# Designing a minibinder for a Lactobacillus crispatus transposase domain protein

The target is a transposase IS204/IS1001/IS1096/IS1165 DDE domain-containing protein from Lactobacillus crispatus, possibly just one domain of it. The site is a helical surface where hydrophobic side chains lie among polar and charged ones.

Target sequence: MTGIASIDRFHMVQMLTRSFNIFRVQIMKQFNKSSREYKLLKSPWMLYLMKHDKLNRTTPYYDWHFKDYLTQEHIVLDGLDCDQTLENTYWVMQDFMVVLKELTVRLNKLNVLLMAIEILVIS

Starting binder, 63 residues: MTEEEFKEFLSLSIEEKVEKIIERLIEYYEEAEKANKNGEKVSPEFLKQFLEYLKALRAVIRS

Computed backbone of the complex, before any changes:
Amino acid sequence: MTGIASIDRFHMVQMLTRSFNIFRVQIMKQFNKSSREYKLLKSPWMLYLMKHDKLNRTTPYYDWHFKDYLTQEHIVLDGLDCDQTLENTYWVMQDFMVVLKELTVRLNKLNVLLMAIEILVIS
Amino acid sequence: MTEEEFKEFLSLSIEEKVEKIIERLIEYYEEAEKANKNGEKVSPEFLKQFLEYLKALRAVIRS
């Protein structure tokens, strides 16, 4: 009803990241807690929420969780290989992160229109 | 959604389209969260629908 006026970028980002995390944990639980797949989906969870082009992809660093030299991109891509649906979600979310700024501008235009209507009705 | 429902959606103003899509996104998110809290598996169909509504919102914003 008045939900669009109360929707903001913070709520959209929160809804998007919580939805991804629900699915990531669901997939993670299909693997043994000692498996590489479980570790890939559990420990580096914040990397999945970063814009992909901000992930380190050039210089490997030693990672204690994996006892190996890895880039952040390598970790994320290996984790996404655990499930095709999770990978598909990730890439759509990456694109949508760009769209969120456009959504904010569009919602601001809608909010200004709604305020103008309210003023006319009151006056 | 049926063909009739889709045609009705297309006739909506941009504001009405955005509101409808956001309401559906919230409904899907809340159902996923509820299933997750109950230890139930969120179906792949839910994820697919959630992603399709995200794509639809993008299309409306850019229209």
């Amino acid at each position: 009803m008045t939900g669009i006026a109360s929707i903001d970028r913070f709520h959209m980002v929160q809804m998007l990241t919580r939805s991804f995390n629900i699915f990531r944990v669901q997939i993670m639980k299909q693997f043994n807690k000692s498996s590489r797949e479980y570790k890939l989906l559990k420990s580096p969870w914040m990397l999945y929420l970063m814009k992909h082009d901000k992930l380190n992809r050039t210089t490997p660093y030693y990672d204690w969780h994996f006892k190996d030299y890895l880039t952040q991109e390598h970790i994320v891509l290996d984790g996404l290989d655990c499930d095709q649906t999770l990978e598909n979600t990730y890439w759509v979310m990456q694109d949508f992160m760009v769209v969120l700024k456009e959504l904010t501008v569009r919602l601001n235009k809608l909010n200004v229109l709604l305020m103008a209507i309210e003023i006319l009705v009151i006056s | 959604m049926t063909e009739e429902e889709f045609k009705e959606f297309l006739s909506l103003s941009i504001e009405e389209k955005v509101e409808k899509i956001i309401e559906r996104l919230i409904e899907y998110y809340e159902e996923a969260e509820k299933a997750n809290k109950n230890g139930e598996k969120v179906s792949p169909e839910f994820l697919k629908q959630f992603l399709e509504y995200l794509k639809a919102l993008r299309a409306v914003i850019r229209s």

All structures and binding outcomes here are computed rather than measured. Every substitution is in the binder, and each round builds on the best design so far. The starting binder has no reliably modelled position on the target.

## Round 1: I14->T

The predicted effect of I14->T on binding is neutral. Threonine makes this helix 2 position smaller and more polar, but neither version docks convincingly. The starting design stays.

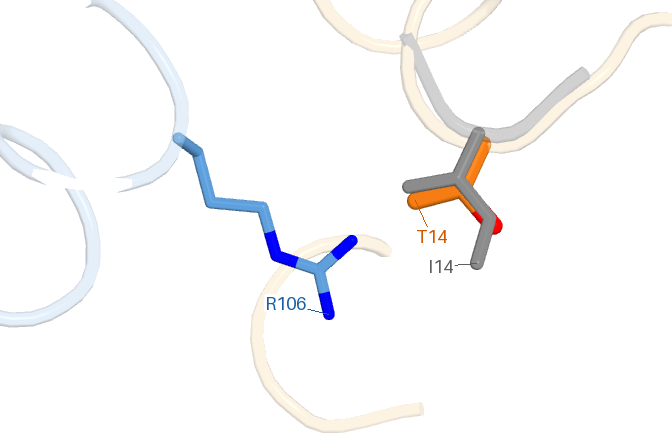
I14->T near target R106, with the old binder overlaid on the new pose, the old side chain gray, the new one orange and target residues blue. Dashes in these pictures mark polar contacts in a single prediction; the discussion ignores those that don't recur across predictions.

## Round 2: N36->S

For N36->S, the takeaway is that predicted binding holds steady. One small polar residue replaces another in helix 2, the placement remains uncertain, and the substitution is dropped.

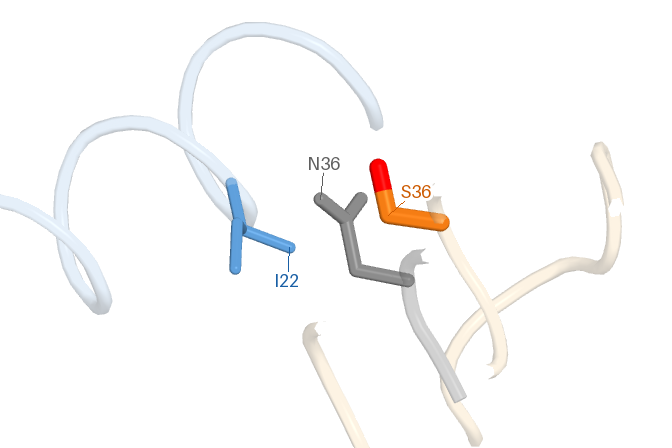
N36->S with target I22.

## Round 3: L57->R, R58->H

The computed verdict on L57->R with R58->H is detrimental. The pair replaces a helix 3 leucine with a charged residue and shortens its neighbor. No dependable contacts explain the loss, and neither is kept.

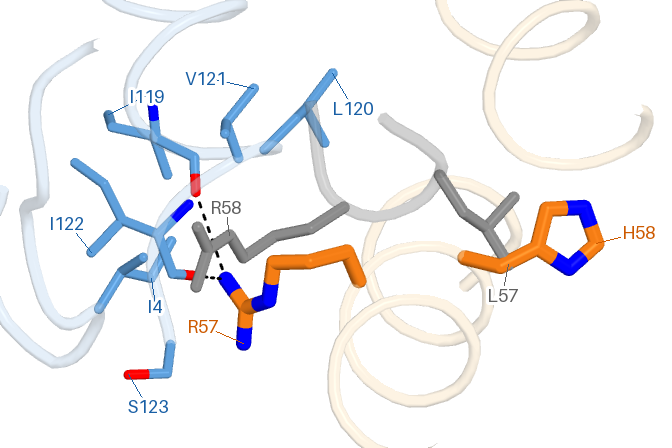
L57->R and R58->H with target I4 and I119 to S123, the old binder overlaid on the new pose.

## Round 4: L47->S, R58->K, R62->E

With L47->S, R58->K and R62->E, the binder is predicted to bind less tightly. Helix 3 loses a hydrophobic side chain and has one charge reversed. The pose is still unresolved and the effects cannot be separated, so the set is discarded.

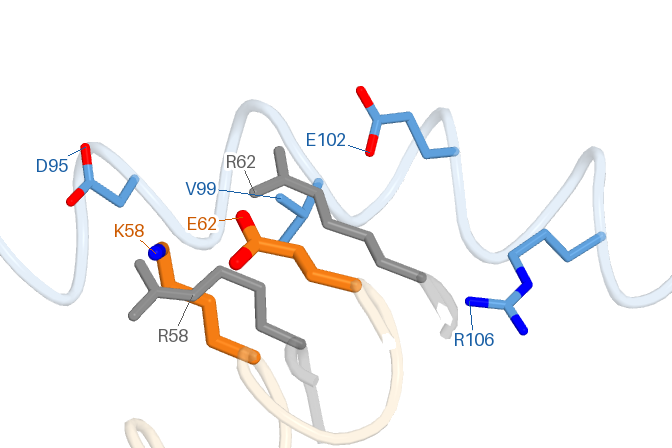
R58->K and R62->E with target D95, V99, E102 and R106.

## Round 5: L54->A

Carrying L54->A, the binder underperforms the starting design in predicted binding. Alanine removes most of a hydrophobic side chain from helix 3. That may cost useful packing, though no trustworthy pose confirms it. Leucine stays.

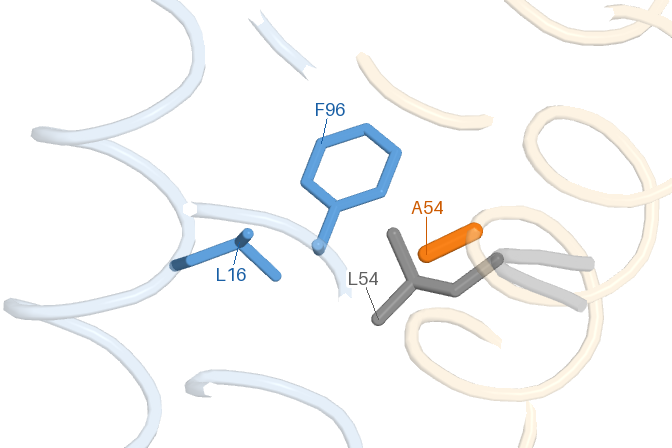
L54->A with target L16 and F96.

## Round 6: R58->L, I61->Y

With R58->L and I61->Y in place, the target is expected to be engaged about as well as before. Removing a charge and adding an aromatic ring on helix 3 leaves the docking uncertain, and neither is carried forward.

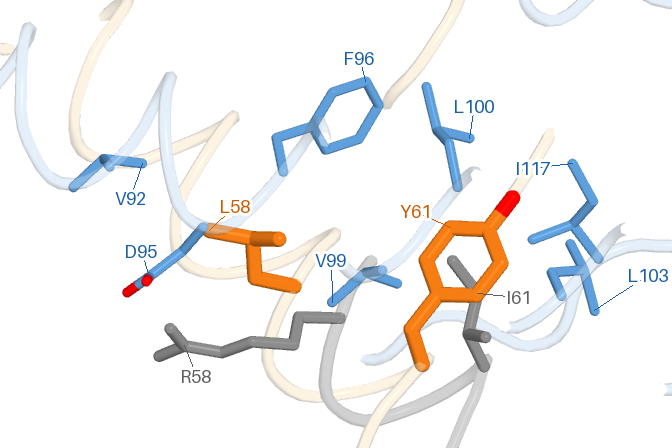
R58->L and I61->Y with target residues including D95, F96, V99 and L103.

## Round 7: I61->L

The effect of I61->L on predicted binding is an improvement, and this becomes the best design so far. A credible pose now appears, with binder L61 lying against target L103 and R106 and making a backbone hydrogen bond to R106.

Leucine is the same size as isoleucine, but it branches farther from the backbone and suits helices better. Its shape may fit this patch better than isoleucine or the tyrosine tried with R58->L.

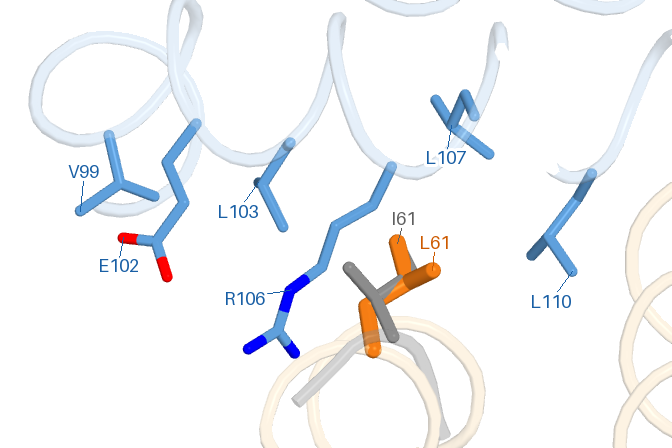
I61->L with target residues including V99, L103 and R106.

## Round 8: E15->W, I22->L, S63->E

For E15->W, I22->L and S63->E together, predicted binding deteriorates. Beforehand, binder E15 in helix 2 rests on target L110 and L113, binder I22 grazes target L107, and the terminal S63 brushes target R106. The variant has no reliable pose. Tryptophan's bulk could be responsible, but it is not tested alone. All three are dropped.

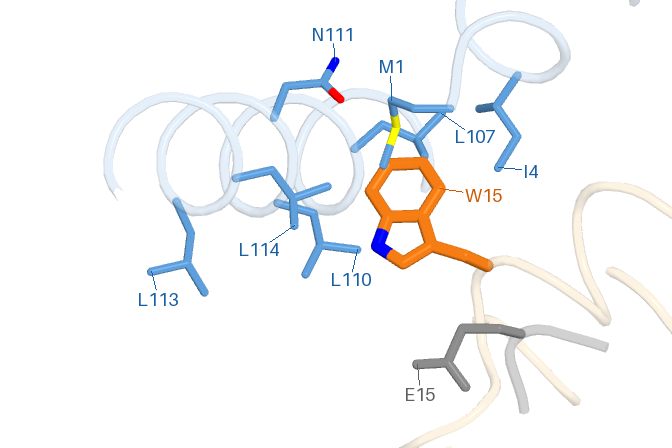
E15->W with target residues including L110, L113 and L114.

## Round 9: V18->L, N36->F, S43->M

The computed verdict on V18->L, N36->F and S43->M is detrimental. In the best design so far, helix 2 residues V18 and N36 meet target L110 and I22 respectively, while loop residue S43 has no consistent partner. Making all three larger and more hydrophobic leaves the pose uncertain, so extra nonpolar surface is evidently not enough. None is kept.

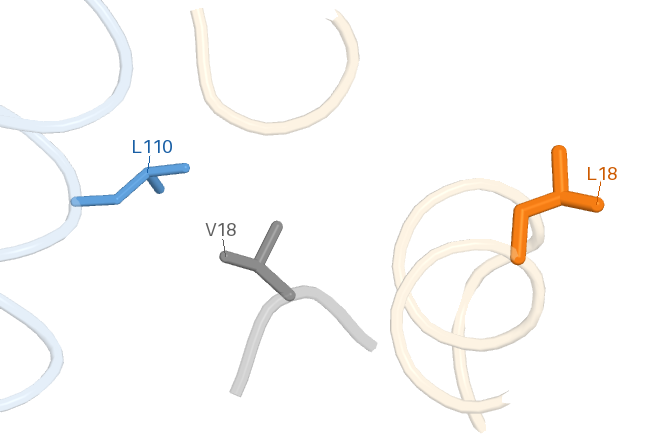
V18->L with target L110, the variant overlaid on the earlier design's pose.

## Round 10: K55->F, L61->G

With K55->F and L61->G, the binder is modelled as binding less tightly. Binder K55 previously lies against target V92 and L61 against target L103 and R106, but the variant cannot be placed with confidence. Glycine removes the side chain that helped in round 7 and tends to destabilize helices, making it a likely cause, though F55 may contribute. Both are dropped.

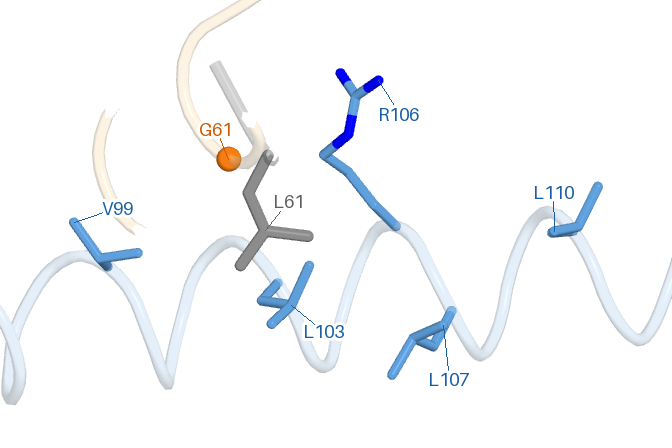
L61->G with target residues including V99, L103 and R106.

## Round 11: L47->P, L54->F, R58->I

Carrying L47->P, L54->F and R58->I, the binder roughly matches the best design so far in predicted binding. All three lie in helix 3. P47 keeps leucine's contacts with target F23 and T85. F54 retains target L16 and F96 but exchanges V92 for M12. I58 gives up arginine's salt bridge to target D95 and nestles against D95, F96 and V99.

Elsewhere, binder L61 and R62 reach target V99, and R62 pairs with target E102. Binder V18 leaves target L110, and L61 stops resting on R106. Gains and losses may cancel, and the set is not adopted.

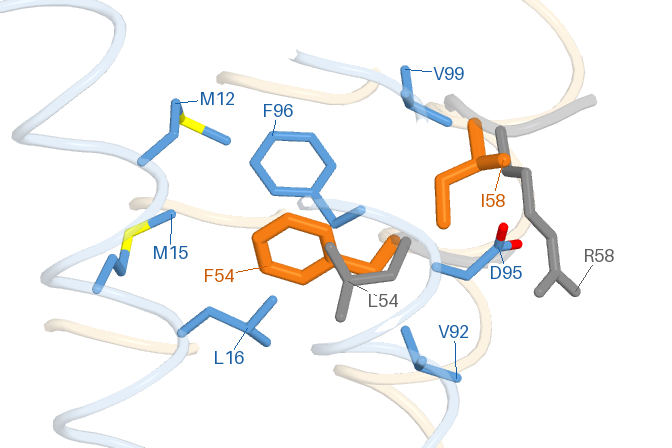
L54->F and R58->I with target residues including M12, L16, D95 and F96.

## Round 12: R58->V

With R58->V in place, the target is predicted to be engaged far better than by the best design so far, and valine is kept. It preserves arginine's contact with target F96 but loses the salt bridge to D95.

The pose shifts. Binder L54 gains target M93, and L61 and R62 gain V99, while V18 leaves L110 and L61 parts from R106. A compact nonpolar side chain plausibly lets helix 3 settle onto the hydrophobic surface, outweighing the lost ion pair. The larger leucine and isoleucine bring no gain here, though both come with other substitutions.

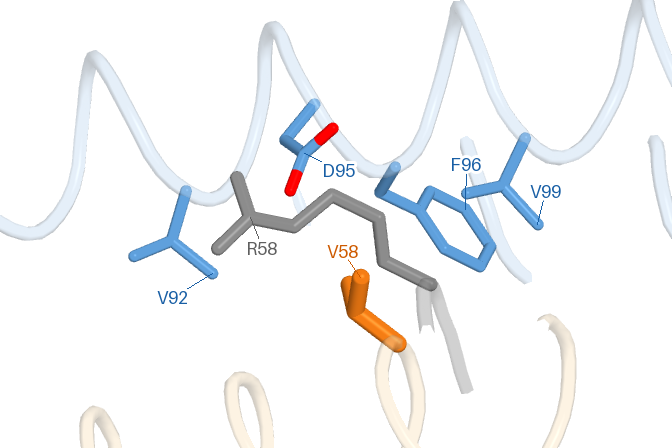
R58->V with target V92, D95, F96 and V99.

## Round 13: L54->F

The predicted effect of L54->F on binding is a large reduction. Leucine sits among target L16, V92 and M93, whereas phenylalanine keeps only L16 and picks up F96.

The binder moves, and its L51, L57 and L61 lose target N88, F96 and V99 respectively. New contacts from binder E15, I22 and L47 to target L110, M115 and T85 do not compensate. The ring seems too bulky for this arrangement, although it is tolerated in round 11, where the pose and neighboring residues differ. Leucine stays.

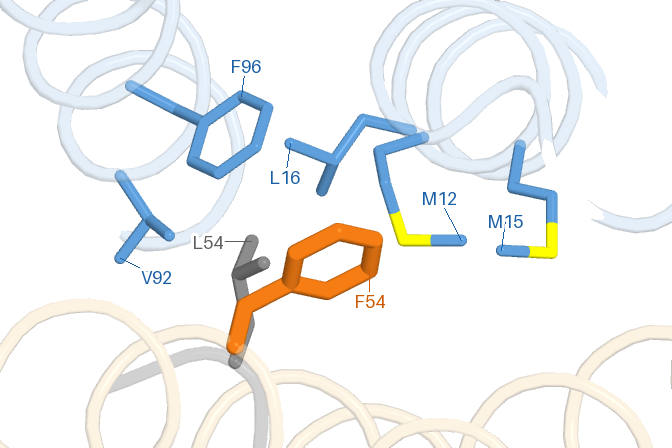
L54->F with target residues including L16, V92 and F96, the old binder overlaid on the new pose.

## Round 14: I14->Q, I22->V

For I14->Q with I22->V, the takeaway is that predicted binding improves, and both are carried forward. Binder I14 has no consistent partner, while Q14 lightly touches target M1 and I4. Binder I22 only grazes target M12, while V22 sits against both I7 and M12.

Binder E15 also gains target T2 and G3, and V18 gains I7. The shorter valine may let helix 2 approach more closely, but neither substitution can be credited alone.

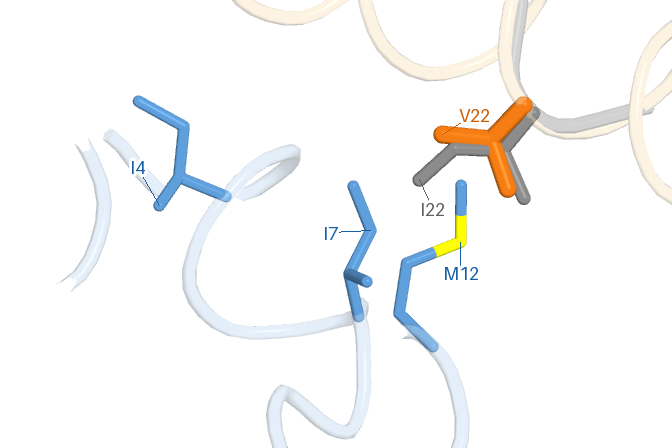
I22->V with target I4, I7 and M12.

## Round 15: I26->E, L47->P, K55->A

The computed verdict on I26->E, L47->P and K55->A is beneficial, and all three are kept. In helix 2, E26 maintains isoleucine's contact with target M15, presumably through the nonpolar part of its side chain. P47 holds target F23 and adds Q26, at the start of helix 3, where proline is usually well tolerated. A55 only skims target V92, which lysine lay against.

Binder L25 gains target M15 and L16, and Y29 gains target I22, while the new E15 and V18 contacts from round 14 disappear. Closer packing along the target's M15 to Q26 stretch may explain the gain, but the individual contributions are unknown.

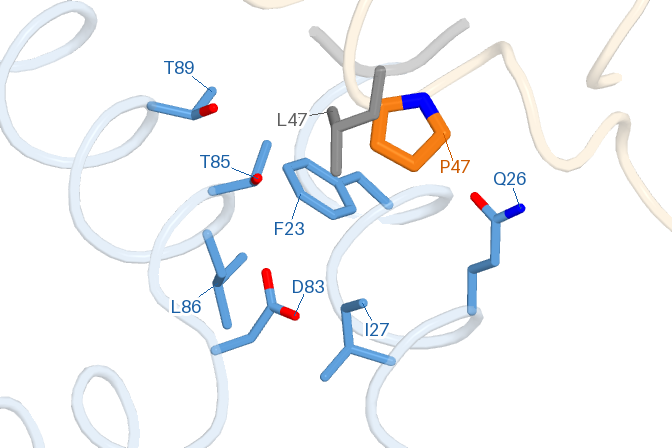
L47->P with target residues including F23, Q26 and T85.

## Round 16: L54->F

With L54->F, the binder is expected to bind far less tightly. Leucine again lies among target L16, V92 and M93, and with phenylalanine no dependable pose remains. As in round 13, the ring probably crowds this spot in designs that carry V58. It is not kept.

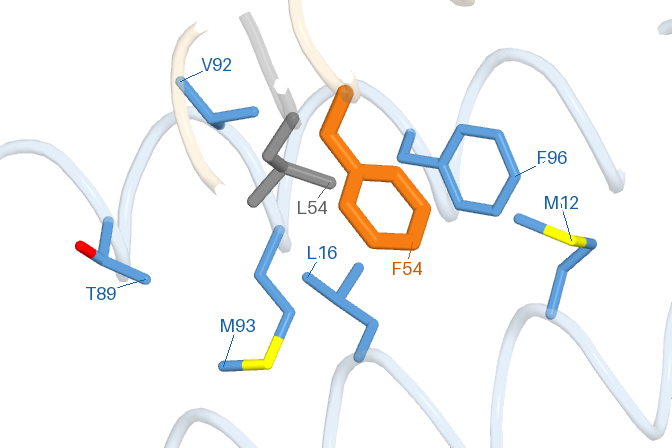
L54->F with target residues including L16, V92, M93 and F96.

## The final design

The best design overall comes from round 15 and carries I14->Q, I22->V, I26->E, L47->P, K55->A, R58->V and I61->L. It has a confidently modelled interface and is predicted to bind far better than the starting design.

Final sequence: MTEEEFKEFLSLSQEEKVEKIVERLEEYYEEAEKANKNGEKVSPEFPKQFLEYLAALVAVLRS

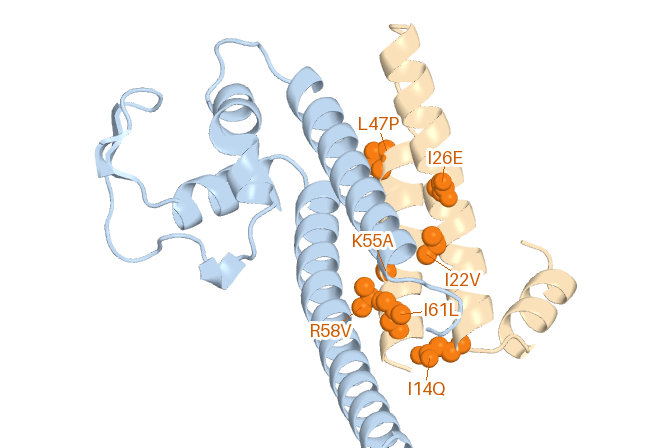
The whole final complex, with the target pale blue, the binder pale orange and side chains that differ from the start as orange spheres.

## What this target wants from a binder

The predictions favor a hydrophobic face on binder helix 3. The best evidence is for leucine at 54, against target L16, V92 and M93; compact valine at 58, against D95 and F96; and leucine at 61, against F96 and V99. Binder F46, P47 and F50 cover the target surface around S19, F20 and F23, L51 meets N88, T89 and V92, and L57 adds to the contact with F96.

Helix 2 supplies a second strip, with binder V22 on target M12, L25 and E26 on M15, and Y29 across M15, R18, S19 and I22. Polar contacts sit at the edges: the backbone of binder V42 and S43 hydrogen-bonds to target Q26, and binder R62 forms salt bridges with target D95 and E102. Many of these positions are never varied alone, so their roles rest on the modelled structure.

The predictions argue against alanine at binder position 54, and strongly against phenylalanine there once V58 is present. They also disfavor keeping arginine at 58 for its salt bridge and, less certainly, glycine at 61. Overall, they favor nonpolar side chains sized to fit the surface over added bulk.